The target is a polymerase nucleotidyl transferase domain-containing protein from Myxococcota, or possibly one domain of it: MSDATAHTIRPVADEVPANFIERIVDTLHPEQVWLFGSRARGAAGPESDWDFMAILDDDASEEDLDTASVWKRLRDLRLARVEVFTMTRSEFEKWRMSLGTLAEIVTSTGVVVYGR

The starting design is a 66-residue minibinder: MSEEKRKRYDEHKEEYEKTKKRAKRIEEILASTGDDEKELRETLENHLKFYLKDIAHFEKYLKENQ

Predicted structure:
Amino acid sequence: MSDATAHTIRPVADEVPANFIERIVDTLHPEQVWLFGSRARGAAGPESDWDFMAILDDDASEEDLDTASVWKRLRDLRLARVEVFTMTRSEFEKWRMSLGTLAEIVTSTGVVVYGR
Amino acid sequence: MSEEKRKRYDEHKEEYEKTKKRAKRIEEILASTGDDEKELRETLENHLKFYLKDIAHFEKYLKENQ
């Protein structure tokens, strides 16, 4: 039946450990968090990374947009193979329909797991 | 060149420069990050990979539309 559609939207969001989302939200205060990549598509193995994109307010600090700074603040999640990317809301909206960009990859492969 | 086309070109140029700056920041950190920080290096390299792909995307557009 309609299992392909139900499979696509149902099981991936329920599989995200709540503490991953809690740590990301407490640290970055994002407007949204997306899970993307192989885990969002349901194609992940047990050794696959958890790829999250945190969509931040446009006045986000340089530190919140800097890979090393975010890594340091969230390094407790690295043992669980969690990767956290950040992008401002304006940047995300501007590029999410531009095929081949990171923003588009997040949009086409991901699901929202936190946000308003 | 139409005004709309110029605007899209400028938007790509701006993003290209911004993304190159982010990539350069990561490359500078990698140059000063030792082998004893393997997990940091892996994250930086993974993010750099995506930034380099975005750079190539914007670069191709700019080349084809100037």

The site runs from the target's Thr67, Ala68 and Trp71, across a strand bearing Glu83 and Phe85, to Trp95 and the loop leading into Leu102. The binder's second helix lies along this surface, while its first helix reaches target Asp66, Glu91 and Trp95. All structures and effects on binding here are computed, not measured.

Each round makes replacements in the incumbent, the best design so far. Residues are the binder's unless assigned to the target.

Should we expect Lys18Glu+Leu44Lys+Asn46Tyr to leave binding intact, or change it?

Result: The prediction is a change, much for the worse. No reliable pose emerges. Lys18 pairs with target Glu91, which a glutamate would probably repel, and lysine brings charge to where Leu44 rests against target Thr67 and Ala68. Asn46 makes only light contact, and the tyrosine's share is unknown.

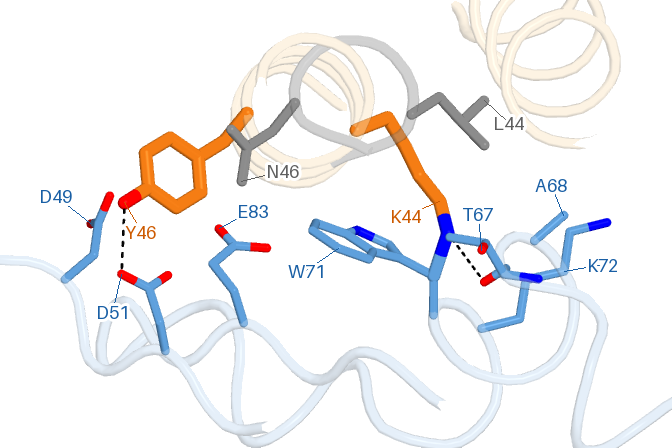
Leu44Lys+Asn46Tyr near target Asp51, Thr67, Ala68 and Glu83, with old side chains gray, new ones orange and target residues blue. These views use one predicted model apiece and draw its polar contacts as dashes; the text follows the consensus of the predictions, so the two can differ.

True or false: relative to the incumbent, Arg25Thr+Tyr51Ile would favor binding?

Result: False; it is predicted to disfavor binding greatly. The binder cannot be placed with confidence. Threonine cannot reproduce the salt bridge from Arg25 to target Asp66, though Tyr51, which only grazes target Thr67, may also matter.

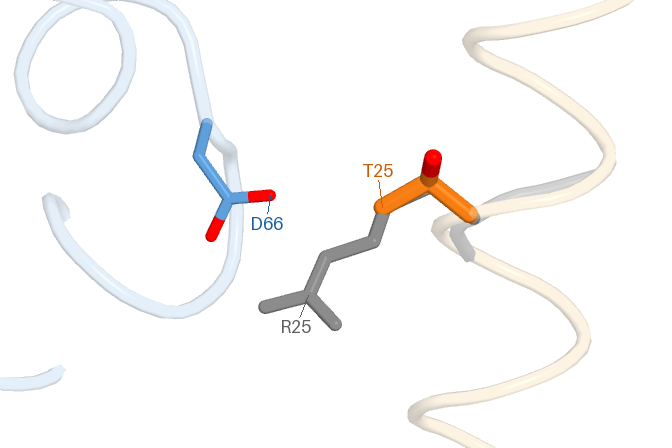
Arg25Thr beside target Asp66, with the variant laid onto the earlier pose.

Where does Leu40Phe+His57Ile stand relative to the incumbent?

Result: Ahead in predicted binding, and both replacements carry forward. Leu40 touches target Trp71, whereas the larger Phe40 covers target Ala68 too. Ile57 gives up histidine's hydrogen bond to the backbone of target Leu99, but lies against target Gly100 as well as Thr101. Broader nonpolar packing at either end of the helix could explain the gain.

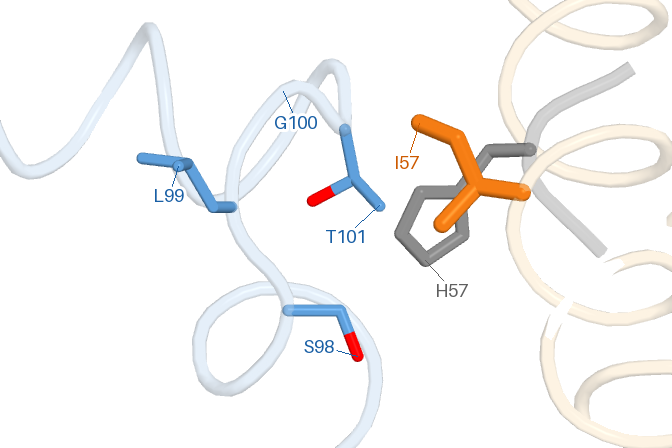
His57Ile beside target Leu99, Gly100 and Thr101.

Will Phe40Ile+His47Asn+Asp54Glu preserve binding, or alter it?

Result: It alters predicted binding, far for the worse, leaving no dependable pose. In the incumbent, His47 hydrogen-bonds to target Thr67 and Glu83, and Asp54 to the backbone of target Leu102. Such bonds depend on reach, so a shorter asparagine or longer glutamate may miss. The Phe40 ring goes too.

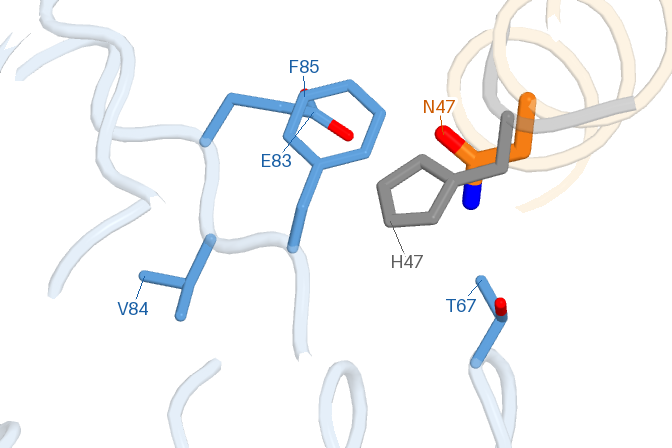
His47Asn near target Thr67, Glu83 and Phe85, overlaid on the earlier pose.

True or false: Arg25Gln+Phe50Tyr+Tyr51Met would improve binding?

Result: False; modelled binding is far worse, with no convincing placement. The charge facing target Asp66 disappears, as does the lightly touching Tyr51 ring. Tyr50 adds a hydroxyl where Phe50 meets target Phe85 and Leu102, a nonpolar patch that may accommodate it poorly.

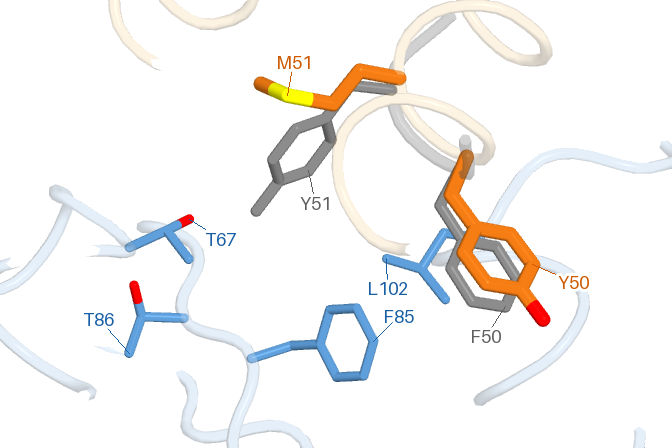
Phe50Tyr+Tyr51Met near target Phe85 and Leu102, overlaid on the earlier pose.

How does Lys18Trp+Asn46Gln compare with the incumbent?

Result: Far behind, by prediction. Bulky tryptophan cannot keep the Lys18 salt bridge to target Glu91, while Asn46 only brushes target Glu83 and Phe85. Position 18 is a reasonable suspect, but there is no trustworthy pose to inspect.

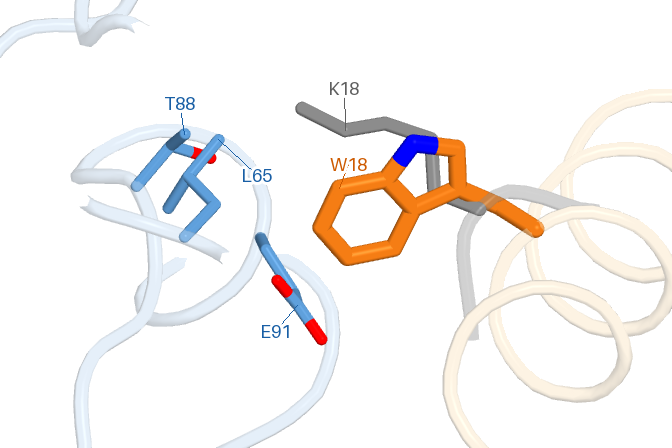
Lys18Trp near target Leu65, Thr88 and Glu91.

Should Ile26Asn+Phe40Ile change binding, or leave it intact?

Result: Predicted binding stays about the same, and the incumbent remains. Asn26 trades packing against target Thr67 for a hydrogen bond, and Ile40 keeps target Trp71 while losing Ala68. Tolerance of Ile40 here suggests that its earlier poor showing owes more to His47Asn or Asp54Glu.

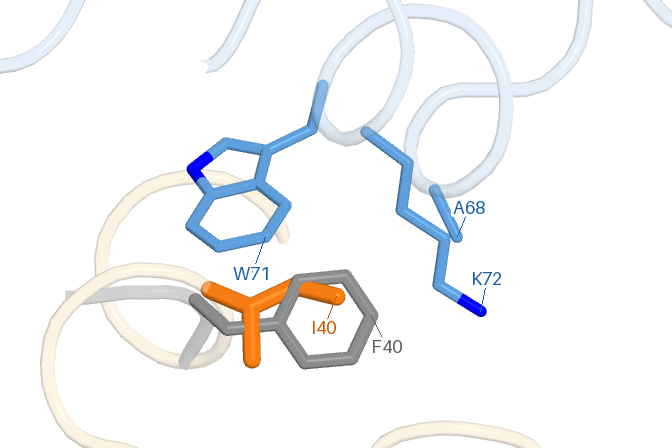
Phe40Ile beside target Ala68, Trp71 and Lys72.

True or false: Arg25Gly+Thr43Val+His47Gln would favor binding?

Result: False; the computed loss is large, and the pose shifts. Gly25 loses the bridge to target Asp66, and Val43 lacks the hydroxyl with which Thr43 bonds to target Trp71. Gln47 merely skims target Phe85, without histidine's hydrogen bonds. These polar contacts plausibly hold the binder in register.

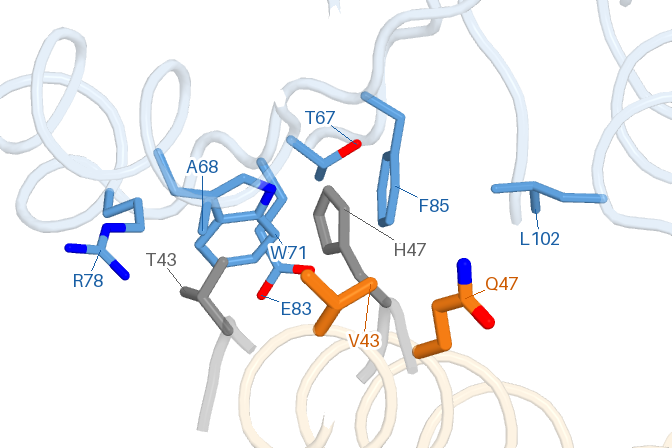
His47Gln+Thr43Val near target Thr67, Trp71, Glu83 and Phe85.

Where would you place Glu15Asp+Tyr51Ser against the incumbent?

Result: Far behind in the prediction, with no reliable pose. Glu15 lies against target Glu91 and pairs with target Lys94, which aspartate may not reach. Serine removes most of Tyr51, whose bulk could matter more than its faint contacts suggest.

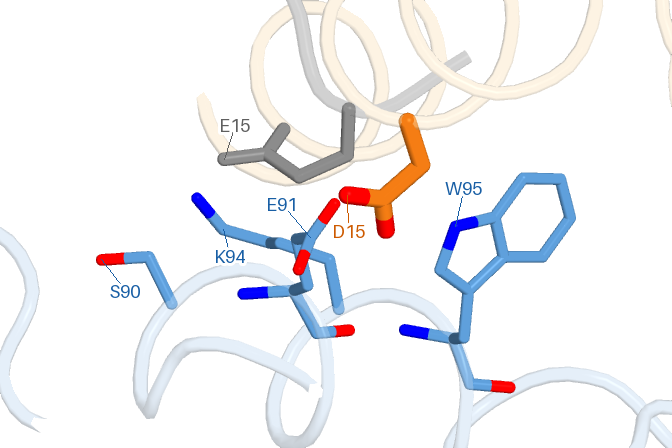
Glu15Asp near target Glu91, Lys94 and Trp95, overlaid on the earlier pose.

Do you expect Glu11Asp+Glu42Tyr to leave binding alone, or change it?

Result: Predicted binding changes for the better, making this the incumbent. Glu11 has a backbone hydrogen bond with target Lys94; Asp11 forms a salt bridge to it and also meets target Trp95. Position 42, previously without a lasting contact, now hydrogen-bonds to target Asp49 and rests against target Glu83. Neutral tyrosine probably suits that acidic patch better, although either replacement could supply the gain.

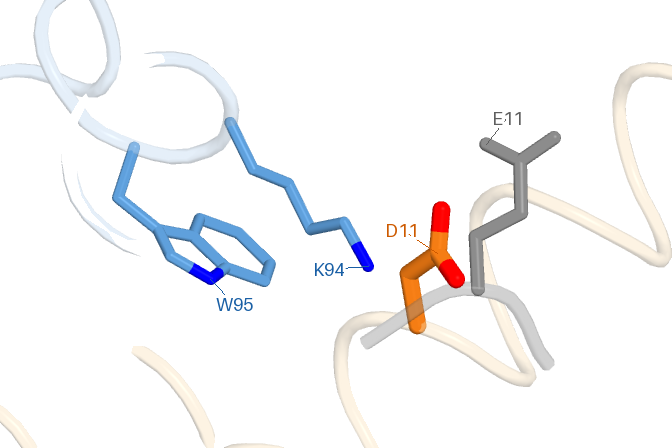
Glu11Asp beside target Lys94 and Trp95, with the old binder laid onto the new pose.

True or false: Glu15Ala+Asn46Phe+Glu59Lys would help binding?

Result: True, as modelled, and all three are kept. Ala15 still touches target Trp95, giving up a hydrogen bond but removing a negative charge near target Glu91. Phe46 settles against target Asp51, Glu83 and Phe85, which asparagine hardly reaches. Position 59 has no steady contact either way, so reduced repulsion and fuller packing are the likelier explanations.

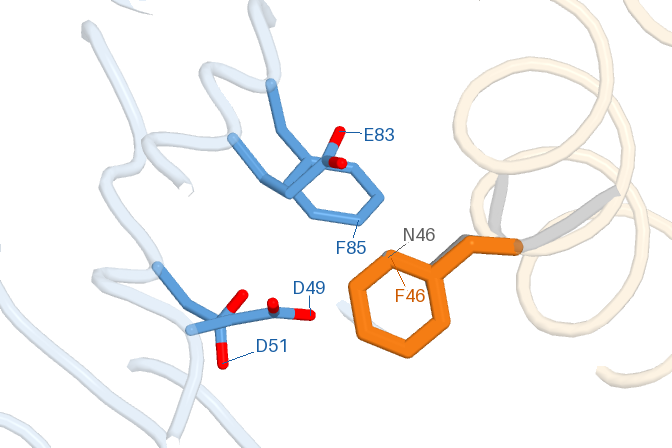
Asn46Phe among target Asp49, Asp51, Glu83 and Phe85.

Where does Lys20Met+Glu39Asp+Ile55Ala stand against the incumbent?

Result: About level in predicted binding, so it is not adopted. Asp39 loses glutamate's packing against target Arg78 but retains the salt bridge, perhaps the part that counts. Positions 20 and 55 stay off the interface.

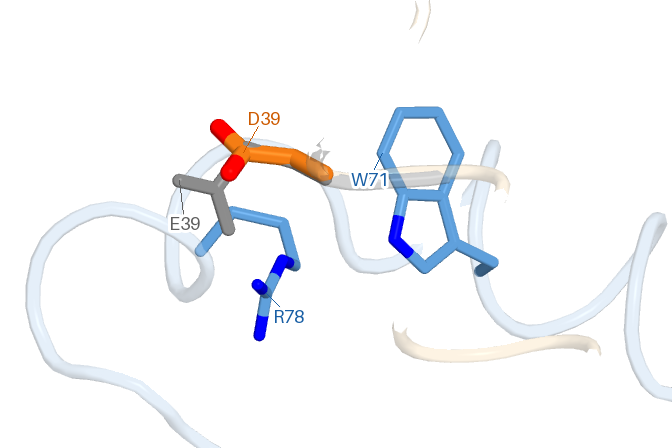
Glu39Asp near target Trp71 and Arg78.

Should we expect Asp11Glu+Asp54Phe to maintain binding, or shift it?

Result: Expect a large shift for the worse. Glu11 keeps its packing but loses the salt bridge to target Lys94. Phe54 touches target Thr101 and Leu102 but cannot make aspartate's hydrogen bond to the backbone there. Added bulk apparently does not compensate for these polar losses.

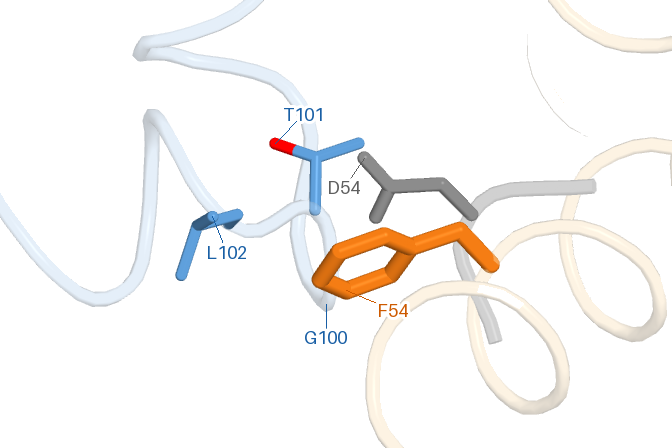
Asp54Phe beside target Gly100, Thr101 and Leu102.

True or false: Glu14Leu+Phe40Tyr would favor binding?

Result: False; predicted binding is essentially unaffected, and the incumbent stays. Tyr40 covers target Ala68 and Trp71 as phenylalanine does. Leu14 drops a salt bridge to target Lys94, possibly offset by one appearing between Lys18 and target Glu91.

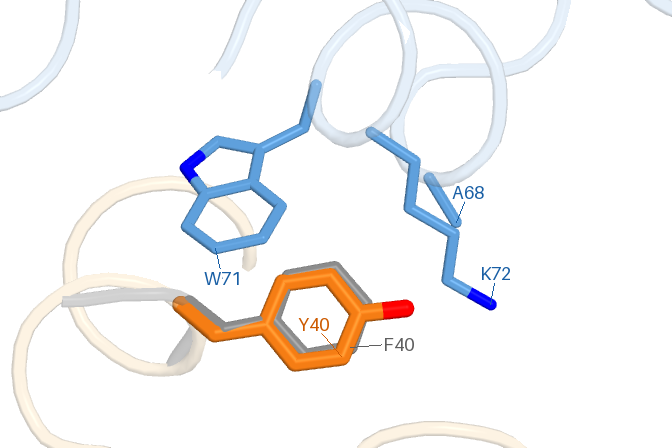
Phe40Tyr beside target Ala68, Trp71 and Lys72.

How does Tyr51Val+Asp54Thr fare against the incumbent?

Result: It falls far behind in computed binding. Thr54 scarcely reaches target Thr101 and Leu102, losing the backbone hydrogen bond, and Val51 loses tyrosine's light contacts. Every variant altering either position has fared badly, though none isolates it.

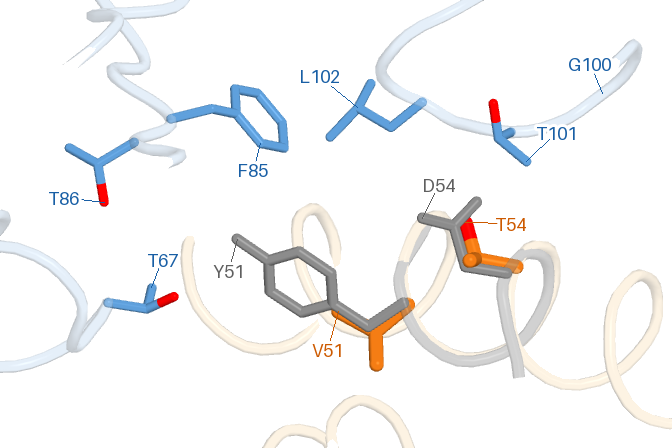
Asp54Thr+Tyr51Val near target Phe85, Thr101 and Leu102.

Will Phe40Asp+Phe50Ile leave binding intact, or change it?

Result: The modelled change is for the worse. Asp40 keeps target Trp71 and loses Ala68, while gaining salt bridges to target Arg75 and Arg78. Ile50 still meets target Phe85 and Leu102. The contacts alone do not explain the decline; the lost aromatic surface may be worth more than the new charge pairs.

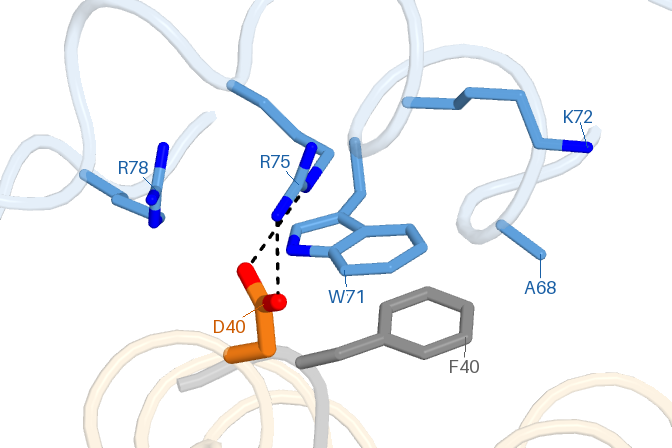
Phe40Asp near target Ala68, Trp71, Arg75 and Arg78.

True or false: Arg25Leu+Glu39Gln+Phe58Glu would strengthen binding?

Result: False; it is predicted to weaken binding severely, and the pose is uncertain. The charges pairing with target Asp66 and Arg78 both go. Glutamate also replaces the ring lying against target Trp95 and Thr101, where burying a charge is probably costly.

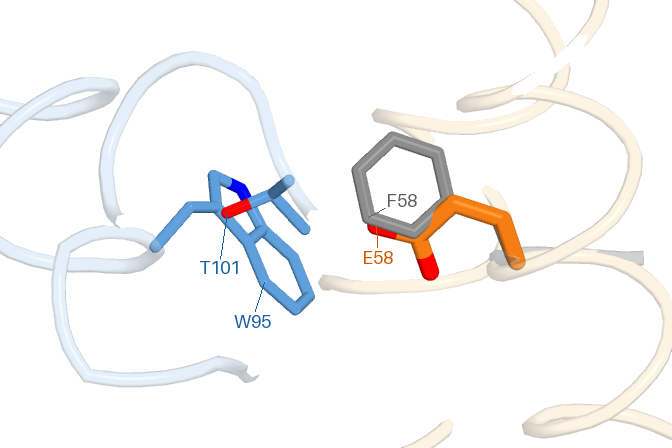
Phe58Glu near target Trp95 and Thr101, overlaid on the earlier pose.

Where does Glu39Asp+Leu44Arg fall relative to the incumbent?

Result: Behind, by prediction. Asp39 still pairs with target Arg78, whereas Arg44 loses leucine's contact with target Ala68 and finds no steady partner. Since Glu39Asp is tolerated in an earlier round, arginine is the likelier cause.

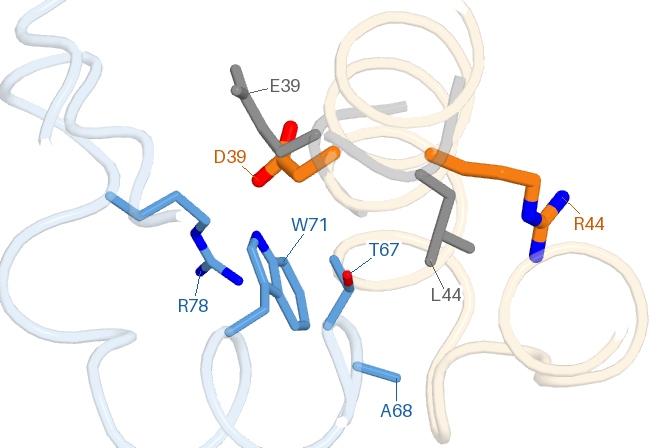
Glu39Asp+Leu44Arg near target Ala68, Trp71 and Arg78.

Should we expect Arg22Tyr+Leu44Ile to preserve binding, or change it?

Result: Predicted binding changes for the worse. Arg22 hydrogen-bonds to the backbones of target Leu65 and Thr86, while Tyr22 only brushes the former. Ile44 leaves target Ala68 and just grazes Thr67. Either lost hydrogen bonding or poorer packing could be responsible.

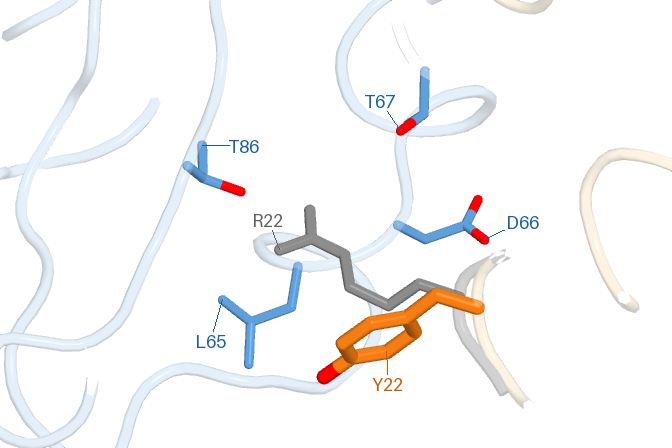
Arg22Tyr near target Leu65, Asp66, Thr67 and Thr86.

The best design overall carries Glu11Asp+Glu15Ala+Leu40Phe+Glu42Tyr+Asn46Phe+His57Ile+Glu59Lys. Its interface is confidently modelled, and its predicted binding is far better than the starting design's.

Its sequence is: MSEEKRKRYDDHKEAYEKTKKRAKRIEEILASTGDDEKEFRYTLEFHLKFYLKDIAIFKKYLKENQ

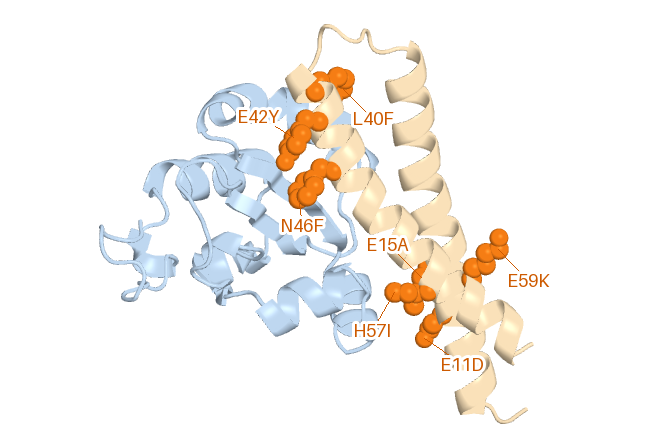
The final complex, with the target pale blue, the binder pale orange and side chains that differ from the start as orange spheres.

What, then, does this target want from a binder? The predictions favor a second helix with broad nonpolar coverage: Phe40 and Leu44 at the target's Ala68 and Trp71 patch, Phe46 and Phe50 around target Phe85, and Ile57 and Phe58 by target Thr101. Position 40 also appears to accept tyrosine or isoleucine. Among these sit precisely placed polar groups, with Tyr42 reaching target Asp49, Thr43 and His47 bonding to target Glu83, and Asp54 meeting the backbone of target Leu102.

On the first helix, the predictions favor Asp11 facing target Lys94, a small neutral residue at 15, Arg22 bonding to the target backbone, and Arg25 opposite target Asp66. They argue for keeping Lys18 and Tyr51, and against putting charge at 40, 44 or 58 or trading hydrogen bonds for bulk. Because every round combines replacements, each preference for a single position remains an inference.